The target is the DUF3052 family protein from Parenemella sanctibonifatiensis.

Target sequence: MTQPVADQMNIRRGDRLWIHATEGVRADIAEDIADGVELVDGAEGATVVCVALRAKADFDQLFANHSDKLPHFRAVWLAYPRGSRAGLDEETLGDLLETRGWKLGGHVAIDDLWSAVEALQA

Starting minibinder: NNSERTANEEEREYQRLKRMFIFLIELYQQIQRQLEQAKASEKANTGEIKILKKILIILKKILDFLEAMKAALKKAMKKAQ

The predicted pose of the binder on its target:
Amino acid sequence: MTQPVADQMNIRRGDRLWIHATEGVRADIAEDIADGVELVDGAEGATVVCVALRAKADFDQLFANHSDKLPHFRAVWLAYPRGSRAGLDEETLGDLLETRGWKLGGHVAIDDLWSAVEALQA
Amino acid sequence: NNSERTANEEEREYQRLKRMFIFLIELYQQIQRQLEQAKASEKANTGEIKILKKILIILKKILDFLEAMKAALKKAMKKAQ
Repeated sequence: MTQPVADQMNIRRGDRLWIHATEGVRADIAEDIADGVELVDGAEGATVVCVALRAKADFDQLFANHSDKLPHFRAVWLAYPRGSRAGLDEETLGDLLETRGWKLGGHVAIDDLWSAVEALQA
Repeated sequence: NNSERTANEEEREYQRLKRMFIFLIELYQQIQRQLEQAKASEKANTGEIKILKKILIILKKILDFLEAMKAALKKAMKKAQ
């Protein structure tokens, strides 16, 4: 029996979860999510954020626009498309995070199309 | 038989959606790189930049639509089982 995606992301009762992603990713993260987790529509009051990135430019834009807010979340998850030959993957995201003084944390498969890595400030 | 046939058809459609998503994601990434290259050119190519931005908007909408189709198909597949 597969553990719910949100449980694998260590999202628990009391968390306020902002999923800034596609409808499919949002649905898969929210499936069987624990009671007491509140889904919120934006960064205000959120404790956990998950941001979908389709390309490197999305990562660059996220960090250019929001680097001062990201350290204040309890957890930051970066979702990326699976299976791309020349796109984002865990290794690439690790390298990108290191250039900004962050590092990889956990890894979760959201569904067949998306994975996520946790971003930790080093 | 109708339940089994429907489940097989839904699974095949799901695999097709997955292949389309992967193809379009790679195309989106390629067009994004072309846009970055066009922006970095010493000769500003505003026509090319405008076209590439429009293509990225369309691709993003198609990817969003595929994600919505995936969510709907996954829901239908759960109901059929």

All structures and binding outcomes here came from computational prediction, and none was measured in an experiment.

## Variant 1

The binder received mutations E26H, Y28Q and R33M. On its first helix, Glu26 had formed a salt bridge and a backbone hydrogen bond with target Arg85, Tyr28 had packed against target Arg54 and Ala55, and Arg33 had grazed target Ala86.

My guess is that this set weakened binding. His26 rested on target Ala86, Gln28 made only faint contact, and Met33 found no partner. Losing the salt bridge and aromatic packing together was the likely cost.

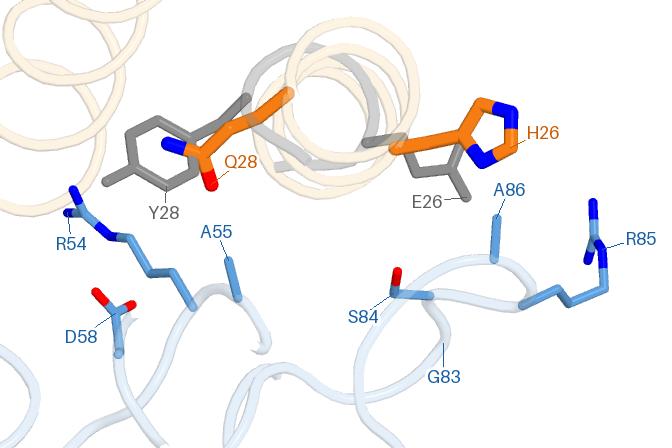
E26H and Y28Q near target Arg54, Ala55 and Arg85, with old side chains gray, new ones orange and target residues blue. In every panel, a dashed line is a polar contact in that particular model; some don't hold up in repeat predictions, and the text doesn't count them.

## Variant 2

Next came K18V, I25T and E67S. Lys18 had lain against target Asp112 and Leu113, and Ile25 against target Arg54 and Pro81. Glu67, on the second helix, had hydrogen-bonded to target Thr22 and Trp114.

With these in place, the binder appeared in the model to fall far below the running best. It had no reliable placement, perhaps because three contacting side chains were shortened at once.

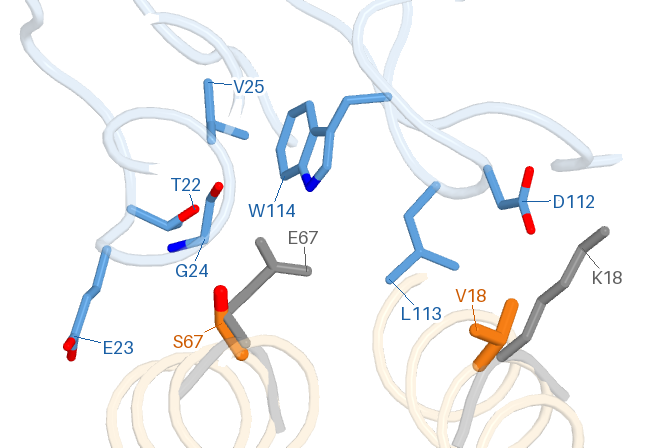
E67S and K18V, overlaid on the earlier pose, near target Thr22, Leu113 and Trp114.

## Variant 3

Y14F, Q32H and L63K changed binder residues that had touched target Asp112, the Ala55 and Ala57 pair, and, lightly, Arg54, respectively.

The binder bearing them was predicted to engage the target far less tightly than the running best. Its position was uncertain. Lys63 may have been repelled by target Arg54, but no mutation was isolated.

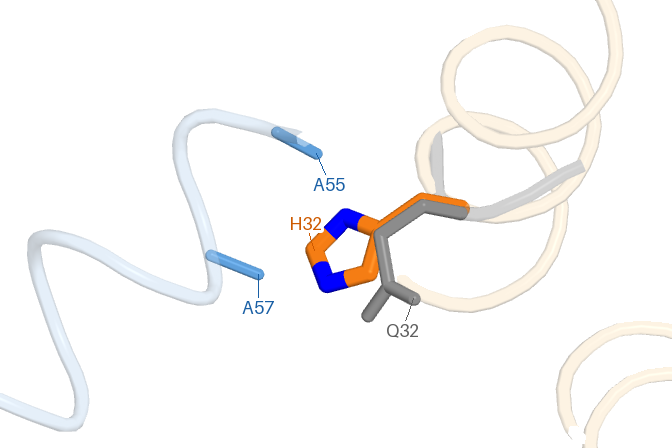
Q32H, overlaid on the earlier pose, beside target Ala55 and Ala57.

## Variant 4

This variant combined K18E, Q29E and K60Q. Lys18 had adjoined target Asp112, Gln29 had hydrogen-bonded to target Ser84 and the Arg54 backbone, and Lys60 had packed on that arginine despite their like charges.

I would predict that the trio greatly weakened binding. No convincing complex emerged. Plausibly, Glu18 repelled target Asp112, while Glu29 could not donate hydrogen bonds as an amide does.

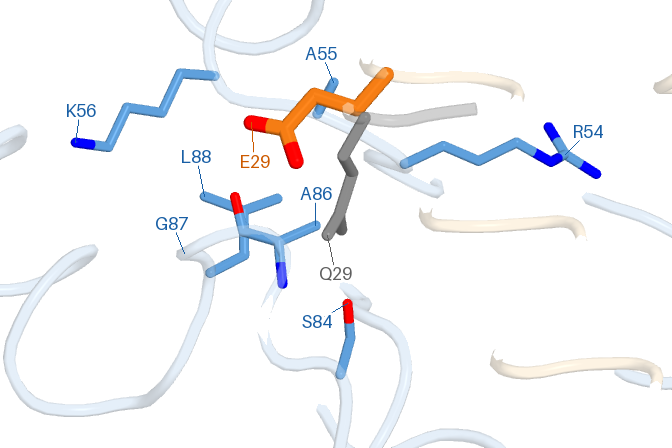
Q29E among target Arg54, Ala55 and Ser84.

## Variant 5

Y14K, R33Q and E67R replaced the binder's contacts with target Asp112, Ala86, and the Thr22 and Trp114 pair, respectively.

With these changes, the modelled binder appeared to underperform the running best badly. The model could not place it with confidence. Arginine cannot accept hydrogen bonds as Glu67 could, which may have contributed.

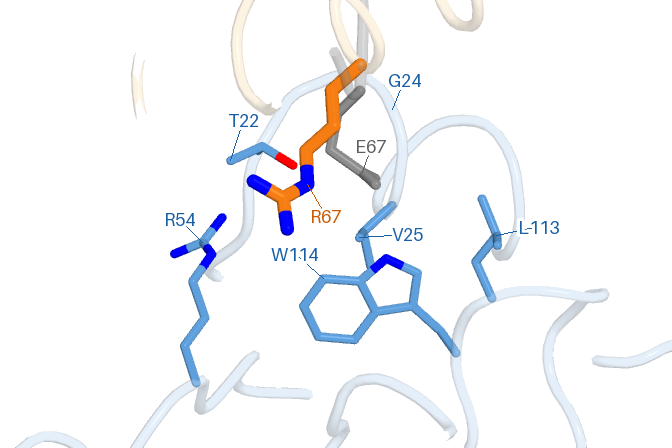
E67R near target Thr22, Arg54 and Trp114.

## Variant 6

Q32S shortened a first-helix glutamine that had packed against target Ala55 and Ala57.

The binder bearing Q32S was predicted to engage the target more tightly, and it became the running best. Ser32 only brushed the two alanines. No new contact explained the gain, though a small residue may have fitted more easily there.

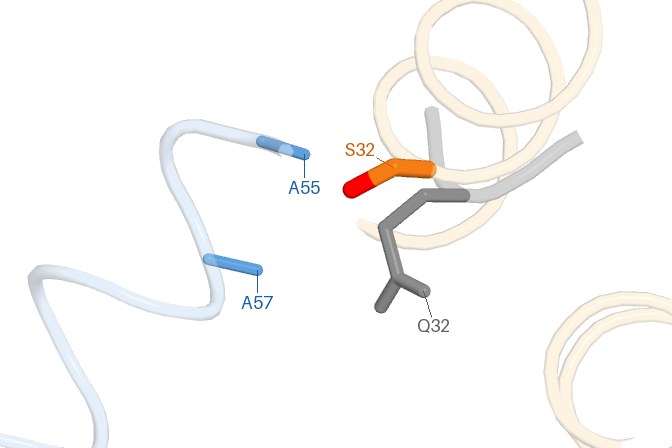
Q32S beside target Ala55 and Ala57.

## Variant 7

The mutations were E42A, A68K and A71V. Glu42, in a binder loop, and Ala68 had lacked stable target contacts, while Ala71 had just reached target Gly24.

My prediction is that they strengthened binding, so all three were carried forward. Ala42 stayed clear, but Lys68 and Val71 both packed against target Glu23. The larger side chains probably extended the second helix's footprint.

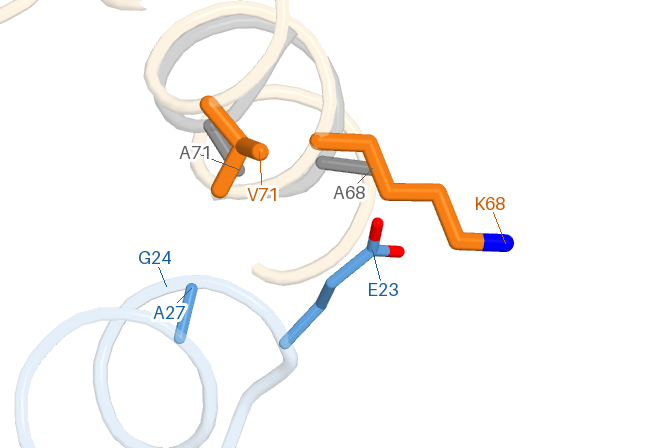
A71V and A68K near target Glu23, Gly24 and Ala27.

## Variant 8

E67S was tried alone. Glu67 had hydrogen-bonded to target Thr22 and Trp114 and packed against both, as well as Gly24.

With Ser67 in place, the binder appeared far weaker than the running best in the prediction, and had no dependable pose. Serine was probably too short to span this site. That mutation alone could have accounted for variant 2.

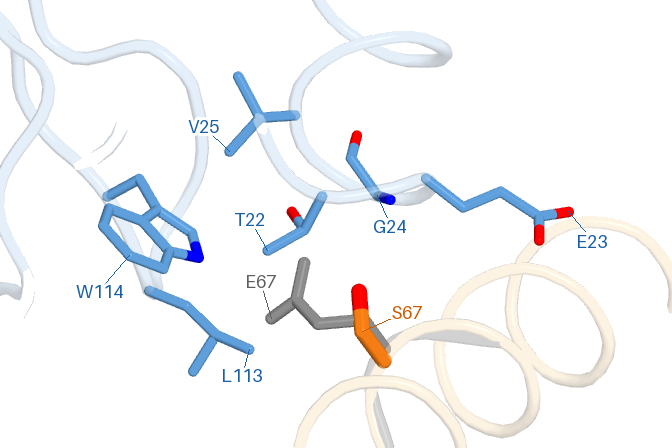
E67S, overlaid on the earlier pose, near target Thr22, Gly24 and Trp114.

## Variant 9

This variant carried K18M, I25Y and K60S. Lys18 had formed a salt bridge with target Asp112, Ile25 had touched target Arg54 and Pro81, and Lys60 had also leaned on that arginine.

The resulting binder was expected to engage the target much less tightly than the running best. Tyr25 and Ser60 hydrogen-bonded to target Arg54, but Met18 lost the salt bridge. Tyr25 also spread over target Pro81 and Trp114, which binder Phe21 no longer reached, suggesting that the rings competed for space.

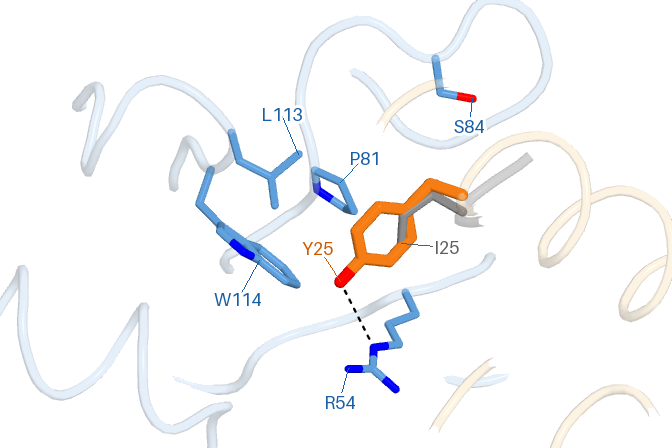
I25Y among target Arg54, Pro81, Leu113 and Trp114.

## Variant 10

Y14N, D64Q and K70Y came together. Tyr14 had hydrogen-bonded to target Asp112, Asp64 had paired with target Arg54, and Lys70 had formed salt bridges with target Asp28 and Asp111.

My guess is that they left binding about unchanged, and they were not kept. Asn14 retained the hydrogen bond and Gln64 lost contact. Tyr70 lay along target Asp111, Asp112 and Leu113, its packing perhaps offsetting the lost charge pairs.

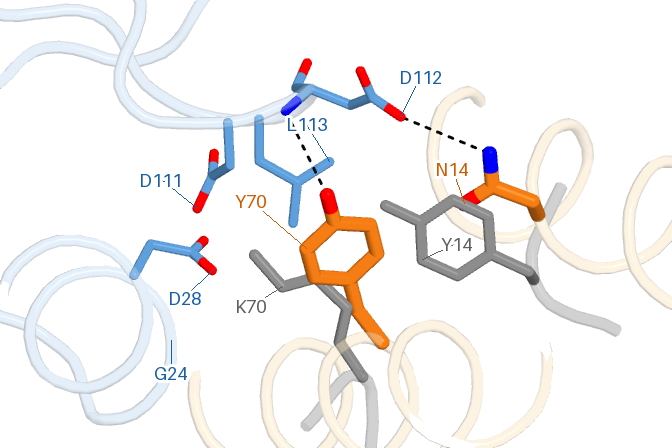
K70Y and Y14N near target Asp28, Asp111 and Asp112.

## Variant 11

The binder received F21Y, K60Y and V71N. Phe21 had covered target Pro81, Leu113 and Trp114, Lys60 had touched target Arg54, and Val71 target Glu23.

With these in place, predicted binding fell far short of the running best. Tyr21 hydrogen-bonded to target Arg54 but kept only Leu113 of its former partners. Tyr60 met target Thr22, and Asn71 target Asp28. Binder Glu67 lost its Thr22 hydrogen bond and approached that same aspartate, so charge repulsion may have contributed.

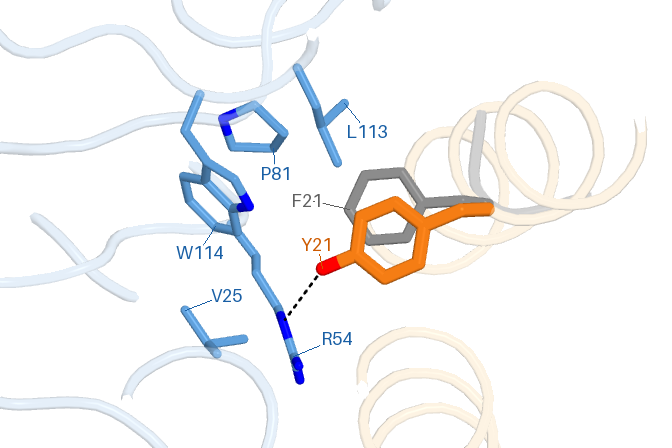
F21Y among target Arg54, Pro81, Leu113 and Trp114.

## Variant 12

Y14Q, F21M and E67K altered the binder's hydrogen bond to target Asp112, its ring on target Pro81, Leu113 and Trp114, and its bonds to target Thr22 and Trp114.

This binder was predicted to hold the target far less tightly than the running best, and its docking was unresolved. As in variant 5, a positive charge at binder position 67 was a suspect, though never tested alone.

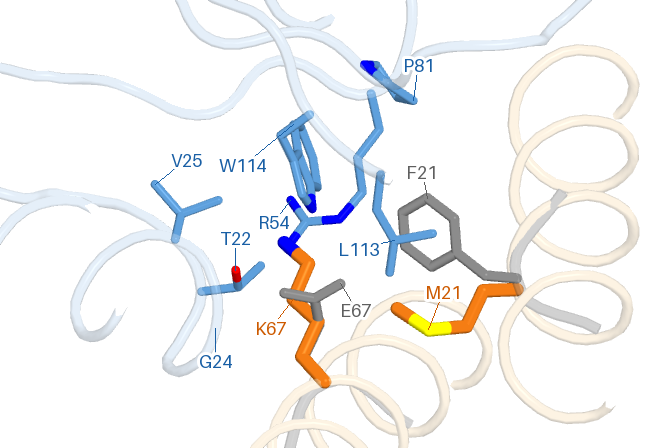
E67K and F21M, overlaid on the earlier pose, near target Thr22, Pro81 and Trp114.

## Variant 13

F21I, K60W and E67Y were combined. Phe21 and Glu67 had both contacted target Trp114, Glu67 had also bonded to target Thr22, and Lys60 had sat against target Arg54.

I expect that this set strengthened binding, and it became the running best. Ile21 touched only target Leu113, while Tyr67 covered target Gly24, Val25, Asp28 and Trp114. Trp60 hydrogen-bonded to target Thr22 and packed on Val25 and Arg54, removing a like-charge pairing. Binder Asp64 left that arginine for target Thr22 and the Gly24 and Val25 backbone. The rings probably replaced Glu67's contacts with broader packing, though credit belonged to the set.

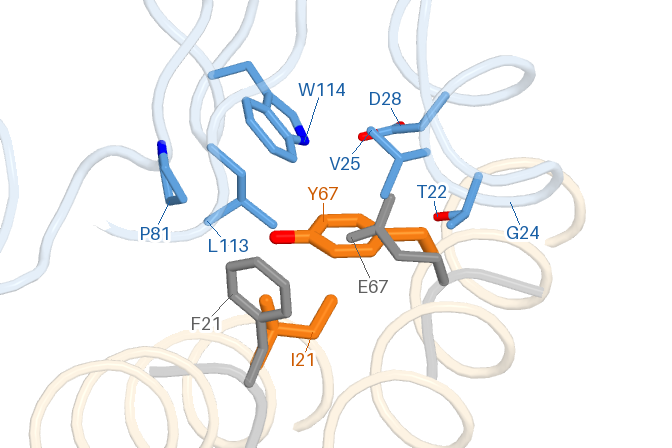
E67Y and F21I near target Val25, Asp28, Leu113 and Trp114.

## Variant 14

Next were E26S, Y28P and D64S. Glu26 had held target Arg85, Tyr28 had packed on and hydrogen-bonded to target Arg54, and Asp64 had bonded to target Thr22, Gly24 and Val25.

With these mutations, the modelled binder appeared much weaker than the running best and found no trustworthy pose. Proline probably disrupted the first helix, and Ser64 may have lacked aspartate's reach.

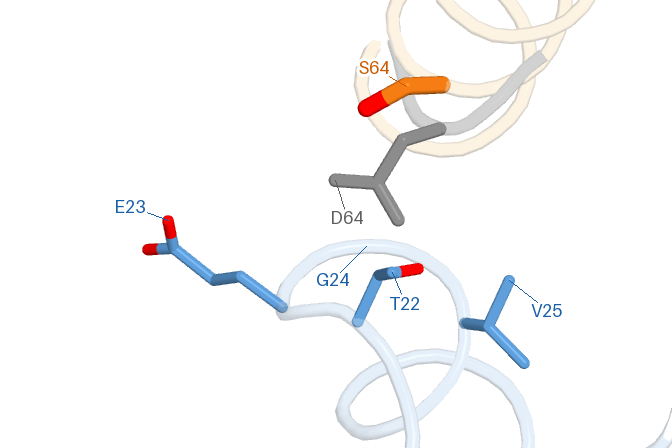
D64S beside target Thr22, Gly24 and Val25.

## Variant 15

E26S, E36R and K68H replaced the binder's salt bridge to target Arg85, its contact with target Ala57, and its salt bridge to target Glu23.

The binder bearing them was predicted to engage about as tightly as the running best, which stayed. Ser26 grazed target Ser84, Arg36 neared the like-charged target Lys56, and His68 hydrogen-bonded to the target Gly24 backbone. Both salt bridges seemed dispensable here, shifting suspicion in variant 14 toward Y28P and D64S.

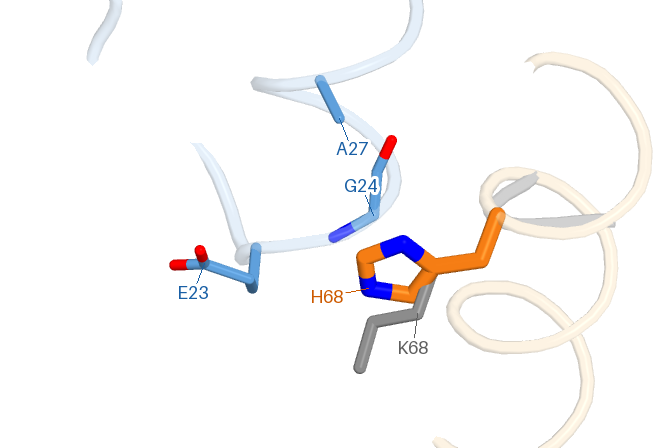
K68H near target Glu23, Gly24 and Ala27.

## Variant 16

This variant had K18L, Q29S and D64N. Lys18 had paired with target Asp112, Gln29 had linked target Ser84 and the Arg54 backbone, and Asp64 had bonded to target Thr22, Gly24 and Val25.

My guess is that these weakened binding. Leu18 kept its packing without the charge, and Asn64 kept its hydrogen bonds. Ser29 switched to target Ala86 and neighboring contacts shifted, making the loss of glutamine's reach a plausible cause.

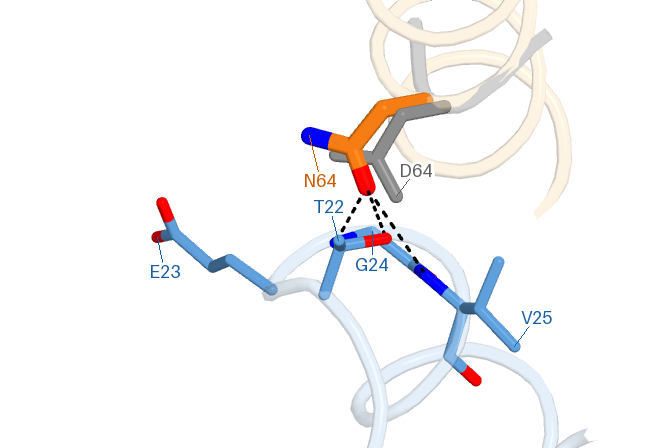
D64N beside target Thr22, Gly24 and Val25.

## Variant 17

K18V, I25T and L27Q were introduced. Lys18 had contacted target Asp112 and Leu113, Ile25 had touched target Pro81, and Leu27 had no lasting target partner.

With them in place, the binder appeared to roughly match the running best in the model, and they were dropped. Val18 made little contact, Thr25 still met target Pro81, and Gln27 stayed clear. Binder Tyr67 gained a hydrogen bond to target Trp114, possibly compensating.

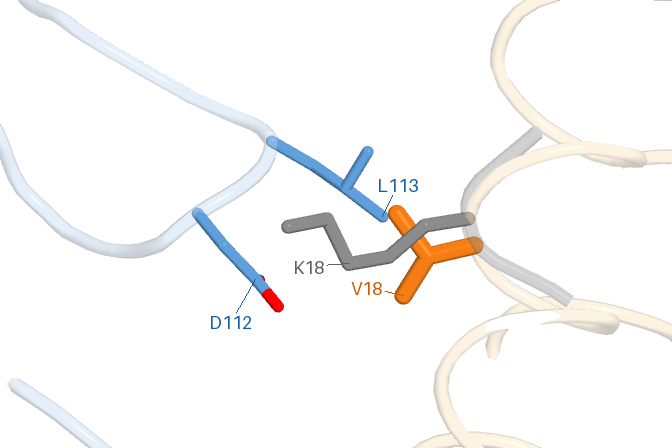
K18V beside target Asp112 and Leu113.

## Variant 18

The mutations were K18H, W60F and V71H. Lys18 had paired with target Asp112, Trp60 had hydrogen-bonded to target Thr22 while covering Val25 and Arg54, and Val71 had touched target Ala27 and Asp28.

This binder was predicted to engage far less tightly than the running best. His18 kept its packing and His71 bonded to target Asp28. Phe60 lost target Val25 and the Thr22 hydrogen bond, and binder Asp64 lost its bonds to target Thr22 and Gly24. Tryptophan's larger ring and NH group may have organized this patch.

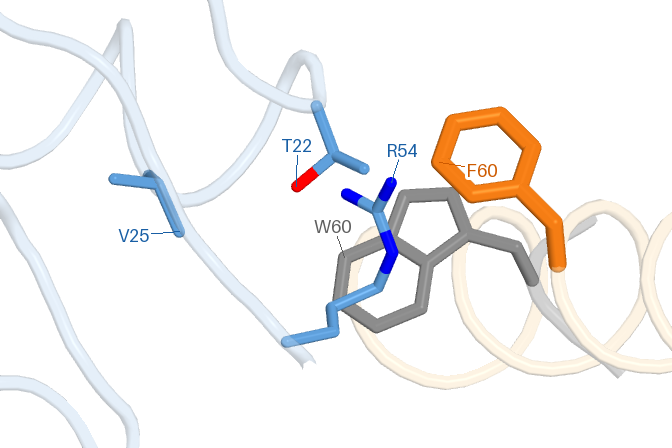
W60F among target Thr22, Val25 and Arg54.

## Variant 19

K68E reversed the charge of a binder lysine that had packed on target Glu23 and Gly24 and formed a salt bridge with the former.

I would predict that it left binding essentially unchanged, and it was not adopted. Glu68 still touched target Gly24 and lay near Glu23. As with His68, the salt bridge seemed to matter little, perhaps because water screened it.

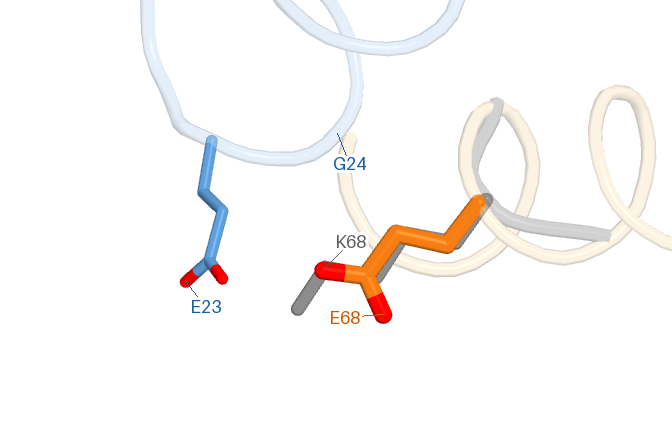
K68E beside target Glu23 and Gly24.

## What the predictions favored

The best design was variant 13, carrying F21I, Q32S, E42A, K60W, E67Y, A68K and A71V. Its modelled interface was confident, and its predicted binding far exceeded that of the start.

Final sequence: NNSERTANEEEREYQRLKRMIIFLIELYQQISRQLEQAKASAKANTGEIKILKKILIILWKILDFLYKMKVALKKAMKKAQ

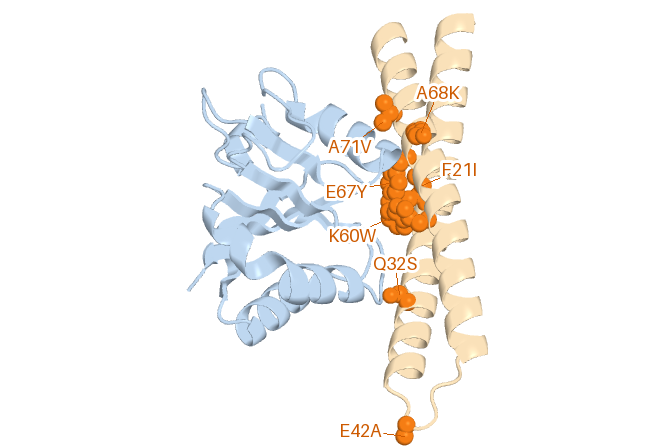
The final complex, with the target pale blue, the binder pale orange and side chains changed from the start as orange spheres.

On the binder's second helix, the predictions favored Trp60 and Tyr67 across the target's Thr22, Val25, Arg54 and Trp114 surface, with Asp64 hydrogen-bonding to the backbone there and Val71 packing nearby. On the first helix, they favored hydrophobic Ile21 against target Leu113, aromatic Tyr28 and the Gln29 amide at target Arg54, and a small residue at 32. Most of these preferences were inferred from combined mutations. Salt bridges from binder positions 18, 26, 68 and 70 appeared replaceable.

The predictions argued most directly against serine at binder position 67. Less certainly, they disfavored positive charge there, a bulky ring at 25 beside Phe21, proline at 28, shortening Gln29, and trimming Trp60 to phenylalanine.